User: The target is a zinc-finger-containing protein from Gammaproteobacteria.

Target sequence: MSAFTLRPTCRLAPLADKPLRDSRNRCKKPFERIWRDGLMSRADAYAWLAKQLGLSAAECHFGLFDVDRCERAKRICDQYLEAIYTSSARWG

Starting nanobody, numbered sequentially rather than by an antibody scheme: QVQLVESGGGLVQAGGSLRLSCAASGSILSGAPVGWYRQAPGKQREVVATSLTLRKINYADSVKGRFTISRDNDKNTVDLQMNNLKPEDTADYYCRADILIGGAIVPEYWGQGTQVTVSS

The two are predicted to dock like this:
């Protein structure tokens, strides 16, 4: 569903198309596990992801991510989760 | 070079309290498992408390209800609050962590220890 335009030179941001929405959903899942599983607080997880991506806090918003940034975020989060759970398995 | 540094040990009377702190250089405690261990003279090192996540916390039976592990990812520290101390808690206390360096796990970092002595 498209947002309407109130002025010719200023438009509301359009909804992301399906490939972009799908990319954002795929990268959000492993990110959310980081704080949902209690590895970090939600605030700490956002700060951590921003640092990993070289972003400010204001820029680290999934609604602002293009497909390439989504895929980088997904790889970063997947690698982090794998490392942490491999480590946890050794502890018993 | 990553280091774990314990502090907060000392001499305390039975029934007293101490708070141990473990500080890490860098970002090694960002969600990684951490724990406290102790070794009394003539005994094997034993687990005291582990925190695998913020919610998955385990204690040795001998310290349950008296000791509390907590961690602060902003400060990159893990603490052990020890209440109602007993002479049998006398030991060297060690912090342990597995760490992430460059995407790789470097297992089993230990601090140099902090001495706790509980007098009767």
């Amino acid at each position: 569903m498209s947002a309407f335009t109130l002025r010719p030179t200023c438009r509301l941001a359009p909804l992301a198309d399906k490939p972009l929405r799908d990319s954002r959903n795929r990268c959000k899942k492993p990110f959310e596990r980081i704080w949902r599983d209690g590895l970090m607080s939600r605030a700490d997880a956002y700060a951590w992801l921003a640092k990993q991506l070289g972003l400010s806090a204001a820029e680290c918003h999934f609604g602002l991510f293009d497909v390439d940034r989504c895929e980088r975020a997904k790889r970063i989060c997947d690698q982090y989760l794998e490392a942490i759970y491999t480590s946890s398995a050794r502890w018993g | 070079q990553v280091q774990l540094v314990e502090s907060g040990g000392g001499l305390v009377q039975a029934g007293g309290s101490l708070r141990l702190s473990c500080a890490a250089s860098g970002s090694i405690l960002s969600g990684a498992p951490v724990g406290w261990y102790r070794q009394a003279p003539g005994k094997q090192r034993e687990v005291v408390a582990t925190s695998l996540t913020l919610r998955k916390i385990n204690y040795a039976d001998s310290v349950k209800g008296r000791f509390t592990i907590s961690r602060d990812n902003d400060k990159n520290t893990v603490d052990l609050q020890m209440n109602n101390l007993k002479p049998e808690d006398t030991a060297d206390y060690y912090c342990r962590a597995d760490i992430l360096i460059g995407g790789a796990i470097v297992p089993e970092y230990w601090g140099q220890g902090t001495q706790v002595t509980v007098s009767s």

Expert: All structures and binding effects here are model predictions, and experiments might show something different.

User: What does A32K do in the binder's CDR1?

Expert: It is predicted to impair binding severely. A32 only grazes the target's I84, and with lysine the complex cannot be modelled reliably. A long, charged side chain probably fits poorly beside that hydrophobic residue.

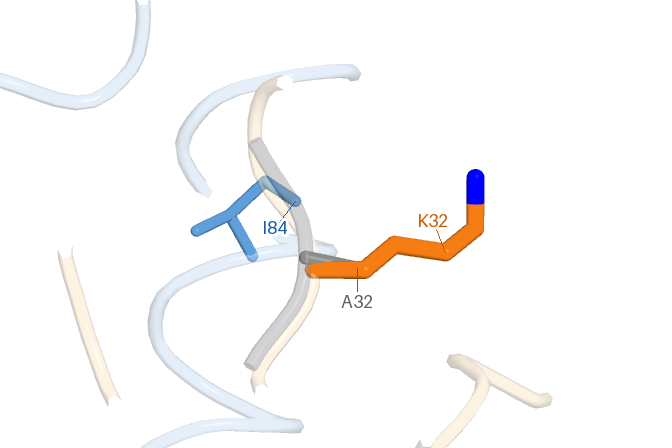
A32K near the target's I84, laid onto the earlier design's pose, with the old side chain gray, the new one orange and target residues blue. In every panel, a dashed line is a polar contact in that particular model; the text goes by what most predictions agree on, which may be fewer bonds.

User: What about D98T in CDR3?

Expert: This variant scores below the starting design. D98 hydrogen-bonds to the target's S87 and W91, rests against that tryptophan and forms a salt bridge with R90. The threonine variant has no dependable pose, but losing the negative charge that pairs with R90 is a plausible cause.

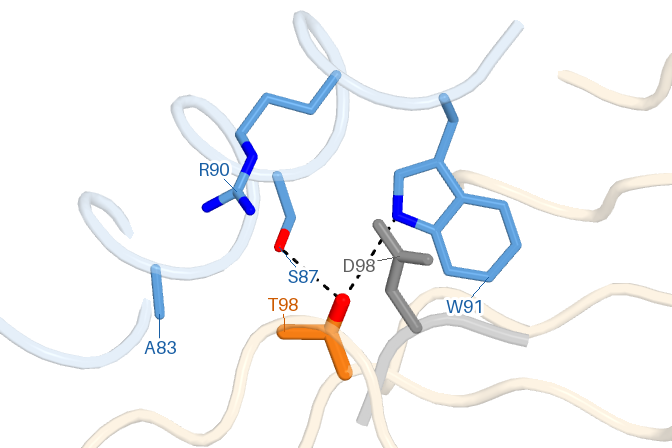
D98T with the target's A83, S87, R90 and W91.

User: And R55L in CDR2?

Expert: Predicted binding is essentially unchanged, so the starting design remains the current lead. R55 hydrogen-bonds to the backbone of the target's R36 and D37, whereas leucine simply lies against G38. A close approach of like charges, between the binder's D74 and the target's D44, also disappears. Either these changes offset each other or the hydrogen bonds contribute little.

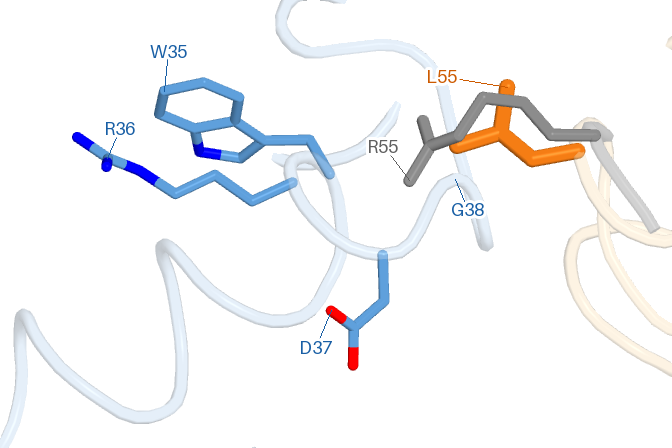
R55L with the target's W35, R36, D37 and G38.

User: How does G31S in CDR1 fare?

Expert: The swap is predicted to weaken binding. G31 sits at the edge of contact with the target's L39, Y80 and I84, and serine leaves the binding geometry uncertain. The loop may need glycine's lack of a side chain, or the backbone angles that this allows.

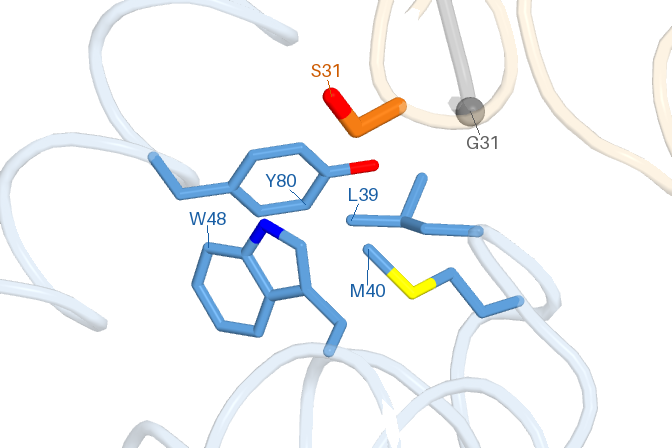
G31S with the target's L39, M40, W48 and Y80.

User: What happens with G35F, at the end of CDR1?

Expert: It scores far below the current lead. G35 only brushes the target's W91, and no trustworthy arrangement emerges with phenylalanine. The added ring may take up space that the tryptophan needs, or disturb the nanobody's own structure.

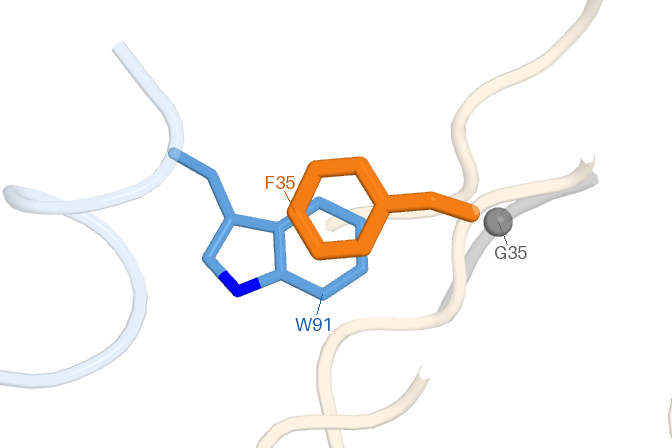
G35F near the target's W91, laid onto the earlier design's pose.

User: What does L100R do in CDR3?

Expert: It is predicted to improve binding greatly and becomes the current lead. Leucine lies against the target's Y80, while arginine reaches M40 as well. Its long chain and flat guanidinium group can suit aromatic and sulfur-containing neighbors, which may explain the gain.

CDR1 adjusts too. The binder's S30 now hydrogen-bonds to the target's D44, G31 takes over the backbone hydrogen bond to Y80, and P33 trades S88 for I84. The binder's D74 also stops crowding the target's D44, so some benefit could be indirect.

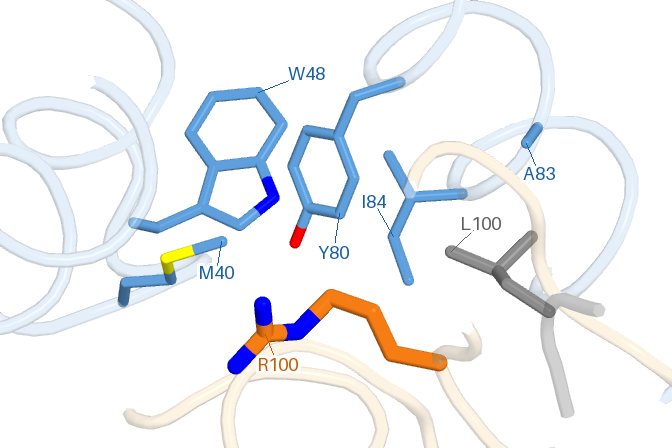
L100R with the target's M40, W48, Y80, A83 and I84.

User: With R100 in place, what about A104G in CDR3?

Expert: Predicted binding weakens sharply. A104 has no consistent contact with the target, and the glycine variant cannot be placed with confidence, so contacts don't explain this result. Glycine may make the loop too flexible.

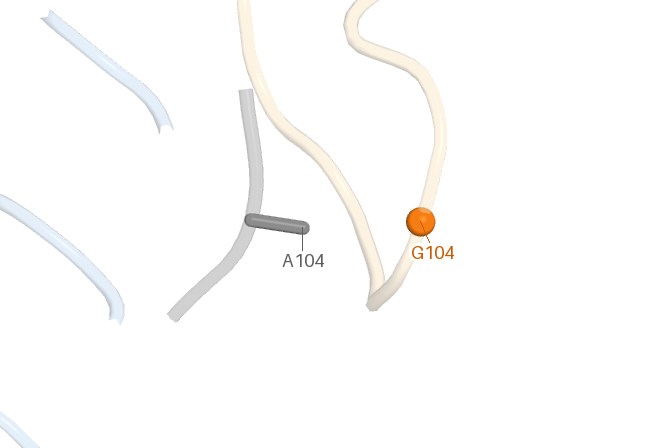
A104G laid onto the earlier design's pose, with no target residue close enough to be drawn.

User: And the binder's R100H?

Expert: That variant scores well below the current lead, by a wide margin. Arginine spans the target's M40 and Y80, while histidine gives no reliable complex. Being shorter and mostly neutral, histidine probably cannot reproduce that fit.

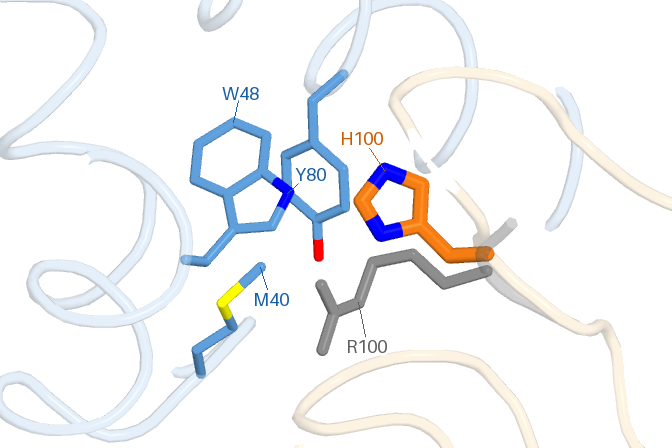
R100H with the target's M40, W48 and Y80, laid onto the earlier design's pose.

User: What is the effect of T53R in CDR2?

Expert: It is predicted to impair binding heavily. T53 nestles against the target's L39, and the arginine variant has no well-defined pose. This spot likely favors a compact side chain, even though the target's acidic D37 and D44 are in the neighborhood.

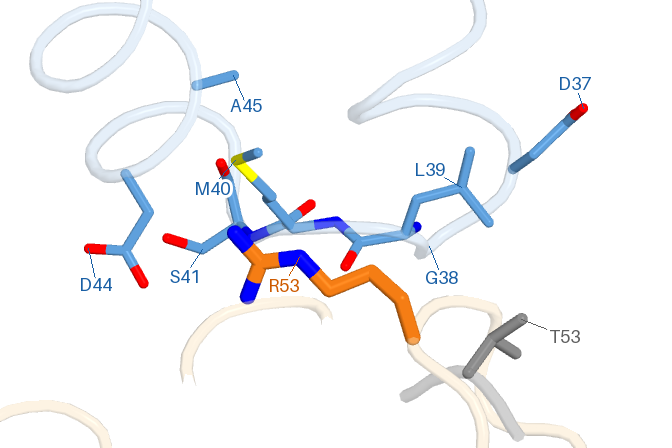
T53R with the target's D37 to S41, D44 and A45, laid onto the earlier design's pose.

User: How about L52I, also in CDR2?

Expert: This swap is predicted to strengthen binding, and it joins L100R in the current lead. Isoleucine keeps leucine's contact with the target's W91 and adds S88. Relative to the previous lead, the binder's D98 also gains its salt bridge to the target's R90, and the binder's I105 meets S87. Branching closer to the backbone may fit this face of the helix more snugly.

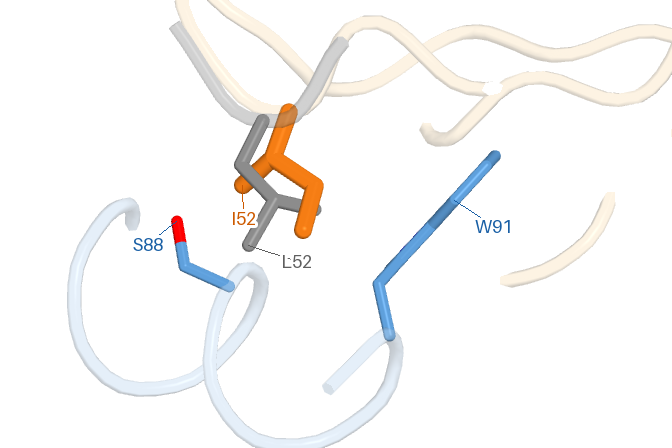
L52I with the target's S88 and W91.

User: What does G31A do to the binder?

Expert: It scores far below the current lead. The backbone of G31 hydrogen-bonds to the target's Y80, and with alanine the pose becomes uncertain. Since serine also loses ground here, glycine itself seems to matter, perhaps by letting the backbone approach the tyrosine.

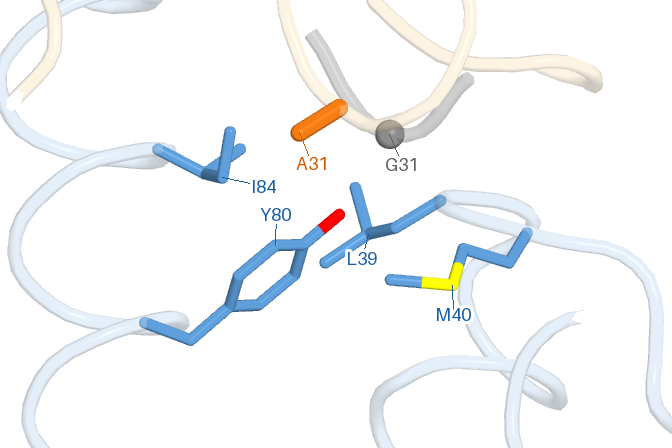
G31A with the target's L39, M40, Y80 and I84.

User: And R100P in the binder?

Expert: A large loss of binding is predicted. In this lead, arginine lies against the target's W48 and Y80, whereas proline touches Y80 and I84. The binder's I105 loses the target's A83, I84 and S87, and its neighbor V106 takes over A83 and S87. Proline appears both to give up reach and to shift CDR3 along the helix.

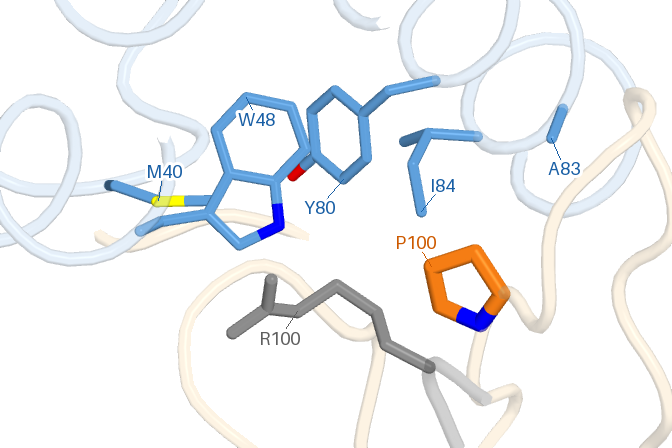
R100P with the target's M40, W48, Y80, A83 and I84.

User: What about I105M in CDR3?

Expert: The swap is predicted to weaken binding drastically. I105 sits against the target's Y80, A83, I84 and S87, and methionine yields no dependable model of the complex. Both are hydrophobic, so this patch probably prefers isoleucine's compact, branched shape to a flexible chain.

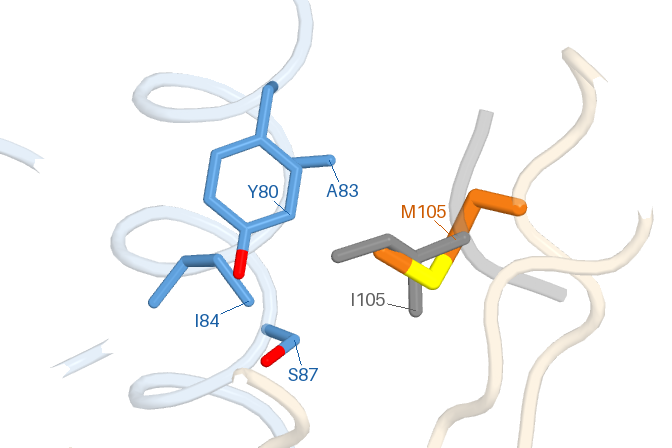
I105M with the target's Y80, A83, I84 and S87.

User: How does the binder's G35S turn out?

Expert: It scores far below the current lead. Glycine makes only glancing contact with the target's W91, and the serine variant cannot be confidently positioned. With phenylalanine and serine both costly, even a small side chain may be too much here, though the contacts don't show why.

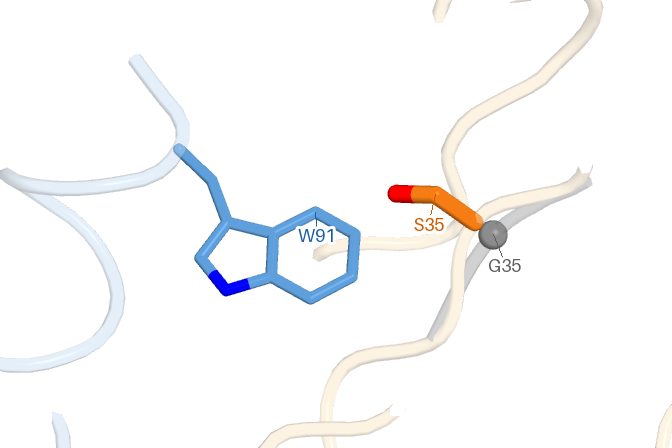
G35S near the target's W91, laid onto the earlier design's pose.

User: What does G103A in CDR3 do?

Expert: It is predicted to improve binding, so the current lead now carries L52I+L100R+G103A. Glycine has no lasting contact with the target, but alanine settles against Q79 and Y80. Next door, the backbone of the binder's G102 gains a hydrogen bond to the target's W48. The methyl group probably adds a little buried surface while steadying the loop.

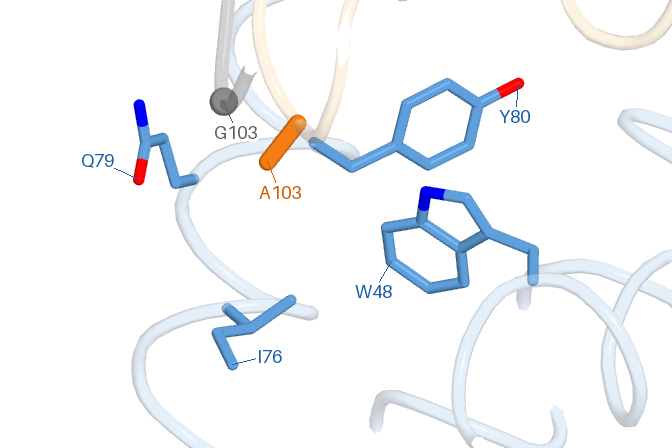
G103A with the target's W48, I76, Q79 and Y80.

User: What does R100P do now that the binder has A103?

Expert: Again it is predicted to impair binding severely. Arginine contacts the target's M40, W48 and Y80, and proline keeps only Y80. The binder's G102 loses its hydrogen bond to the target's W48, while its A103 and L54 leave Q79 and S41, respectively. New contacts join the binder's G31, Y37 and V47 to the target's L39, W91 and G92, in that order, but evidently do not compensate.

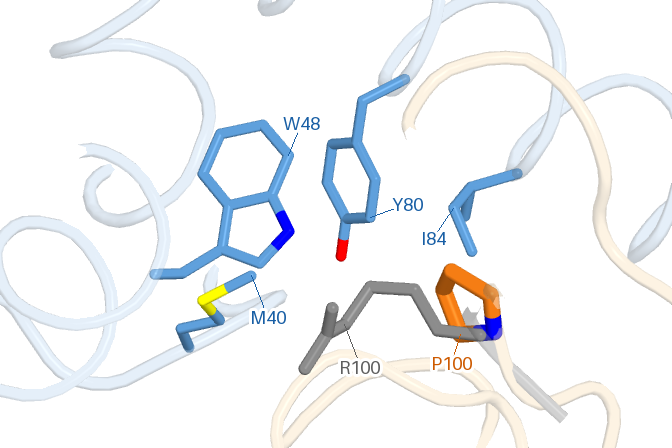
R100P with the target's M40, W48, Y80 and I84.

User: And G102L in CDR3?

Expert: This variant falls far below the current lead in score. The backbone hydrogen bond to the target's W48 disappears, and leucine merely skims Q52. The binder's S30, L54 and A103 also lose their respective contacts with the target's D44, S41 and Y80. The turn may depend on glycine to present its backbone to the tryptophan.

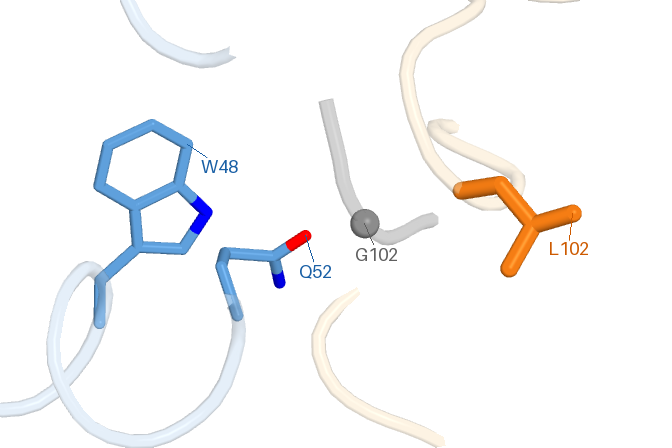
G102L with the target's W48 and Q52.

User: What about the binder's R100T?

Expert: It is predicted to weaken binding greatly. Threonine hardly reaches the target's Y80 and misses M40 and W48. The binder's S30, P33 and L54 let go of the target's D44, I84 and S41, respectively, although its R55 gains a hydrogen bond to the backbone of D37. Like leucine, histidine and proline, threonine seems to lack the reach that arginine offers here.

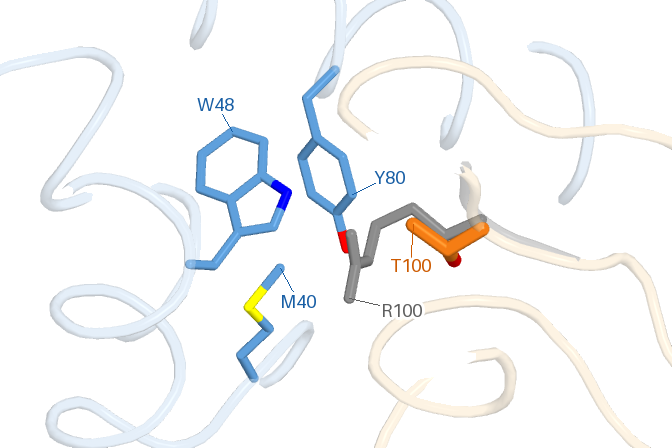
R100T with the target's M40, W48 and Y80.

User: How does R55K in CDR2 compare?

Expert: It scores about level with the current lead, which stays as it is. Lysine preserves the hydrogen bond to the backbone of the target's R36 and the contact with D37, and also touches G38. Leucine is similarly neutral in the earlier design, suggesting that this position needs neither arginine nor a positive charge.

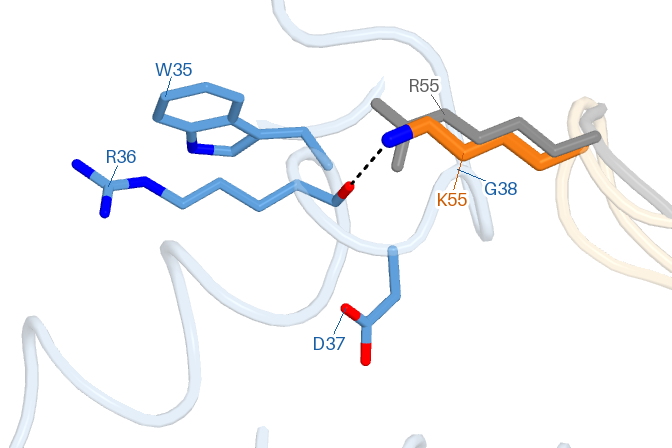
R55K with the target's W35, R36, D37 and G38.

User: Which design is best overall, and what does this target want from a binder?

Expert: The best is L52I+L100R+G103A, which scores far above the starting design and has a confidently predicted interface.

Its sequence: QVQLVESGGGLVQAGGSLRLSCAASGSILSGAPVGWYRQAPGKQREVVATSITLRKINYADSVKGRFTISRDNDKNTVDLQMNNLKPEDTADYYCRADIRIGAAIVPEYWGQGTQVTVSS

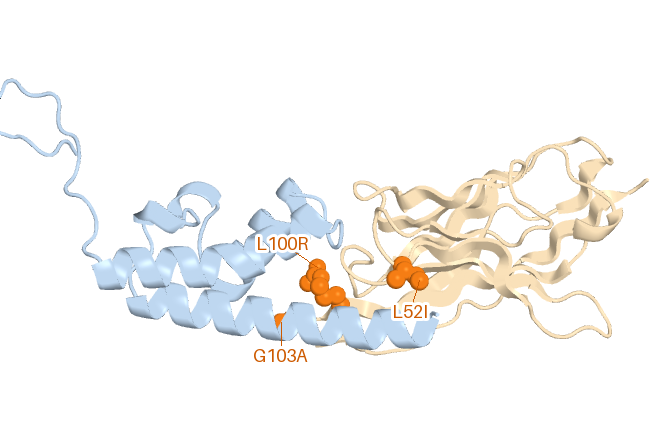
The whole final complex, with the target pale blue, the binder pale orange and side chains that differ from the start shown as orange spheres.

The predictions favor a binder that covers the target's helical face from Q79 to W91 and reaches across to M40 and W48. The largest gain comes from arginine at binder position 100, spanning the target's M40, W48 and Y80. Nearby, they favor a small alanine at 103 against the target's Q79 and Y80, and a branched isoleucine at 105 against A83, I84 and S87.

Around the target's W91, they favor isoleucine at binder position 52 and aspartate at 98, which also pairs with the target's R90. The binder's P33, T50 and R96 line that tryptophan too, and its L54 forms a backbone hydrogen bond with the target's G38, though no swap tests these residues. Binder position 55 tolerates arginine, lysine or leucine.

The predictions favor keeping the binder's glycines at 31 and 102, whose backbones hydrogen-bond to the target's Y80 and W48, along with its G35 and A104, which make little or no contact. They disfavor long, charged side chains at binder positions 32 and 53, methionine at 105, loss of the acid at 98, and shorter replacements for arginine at 100.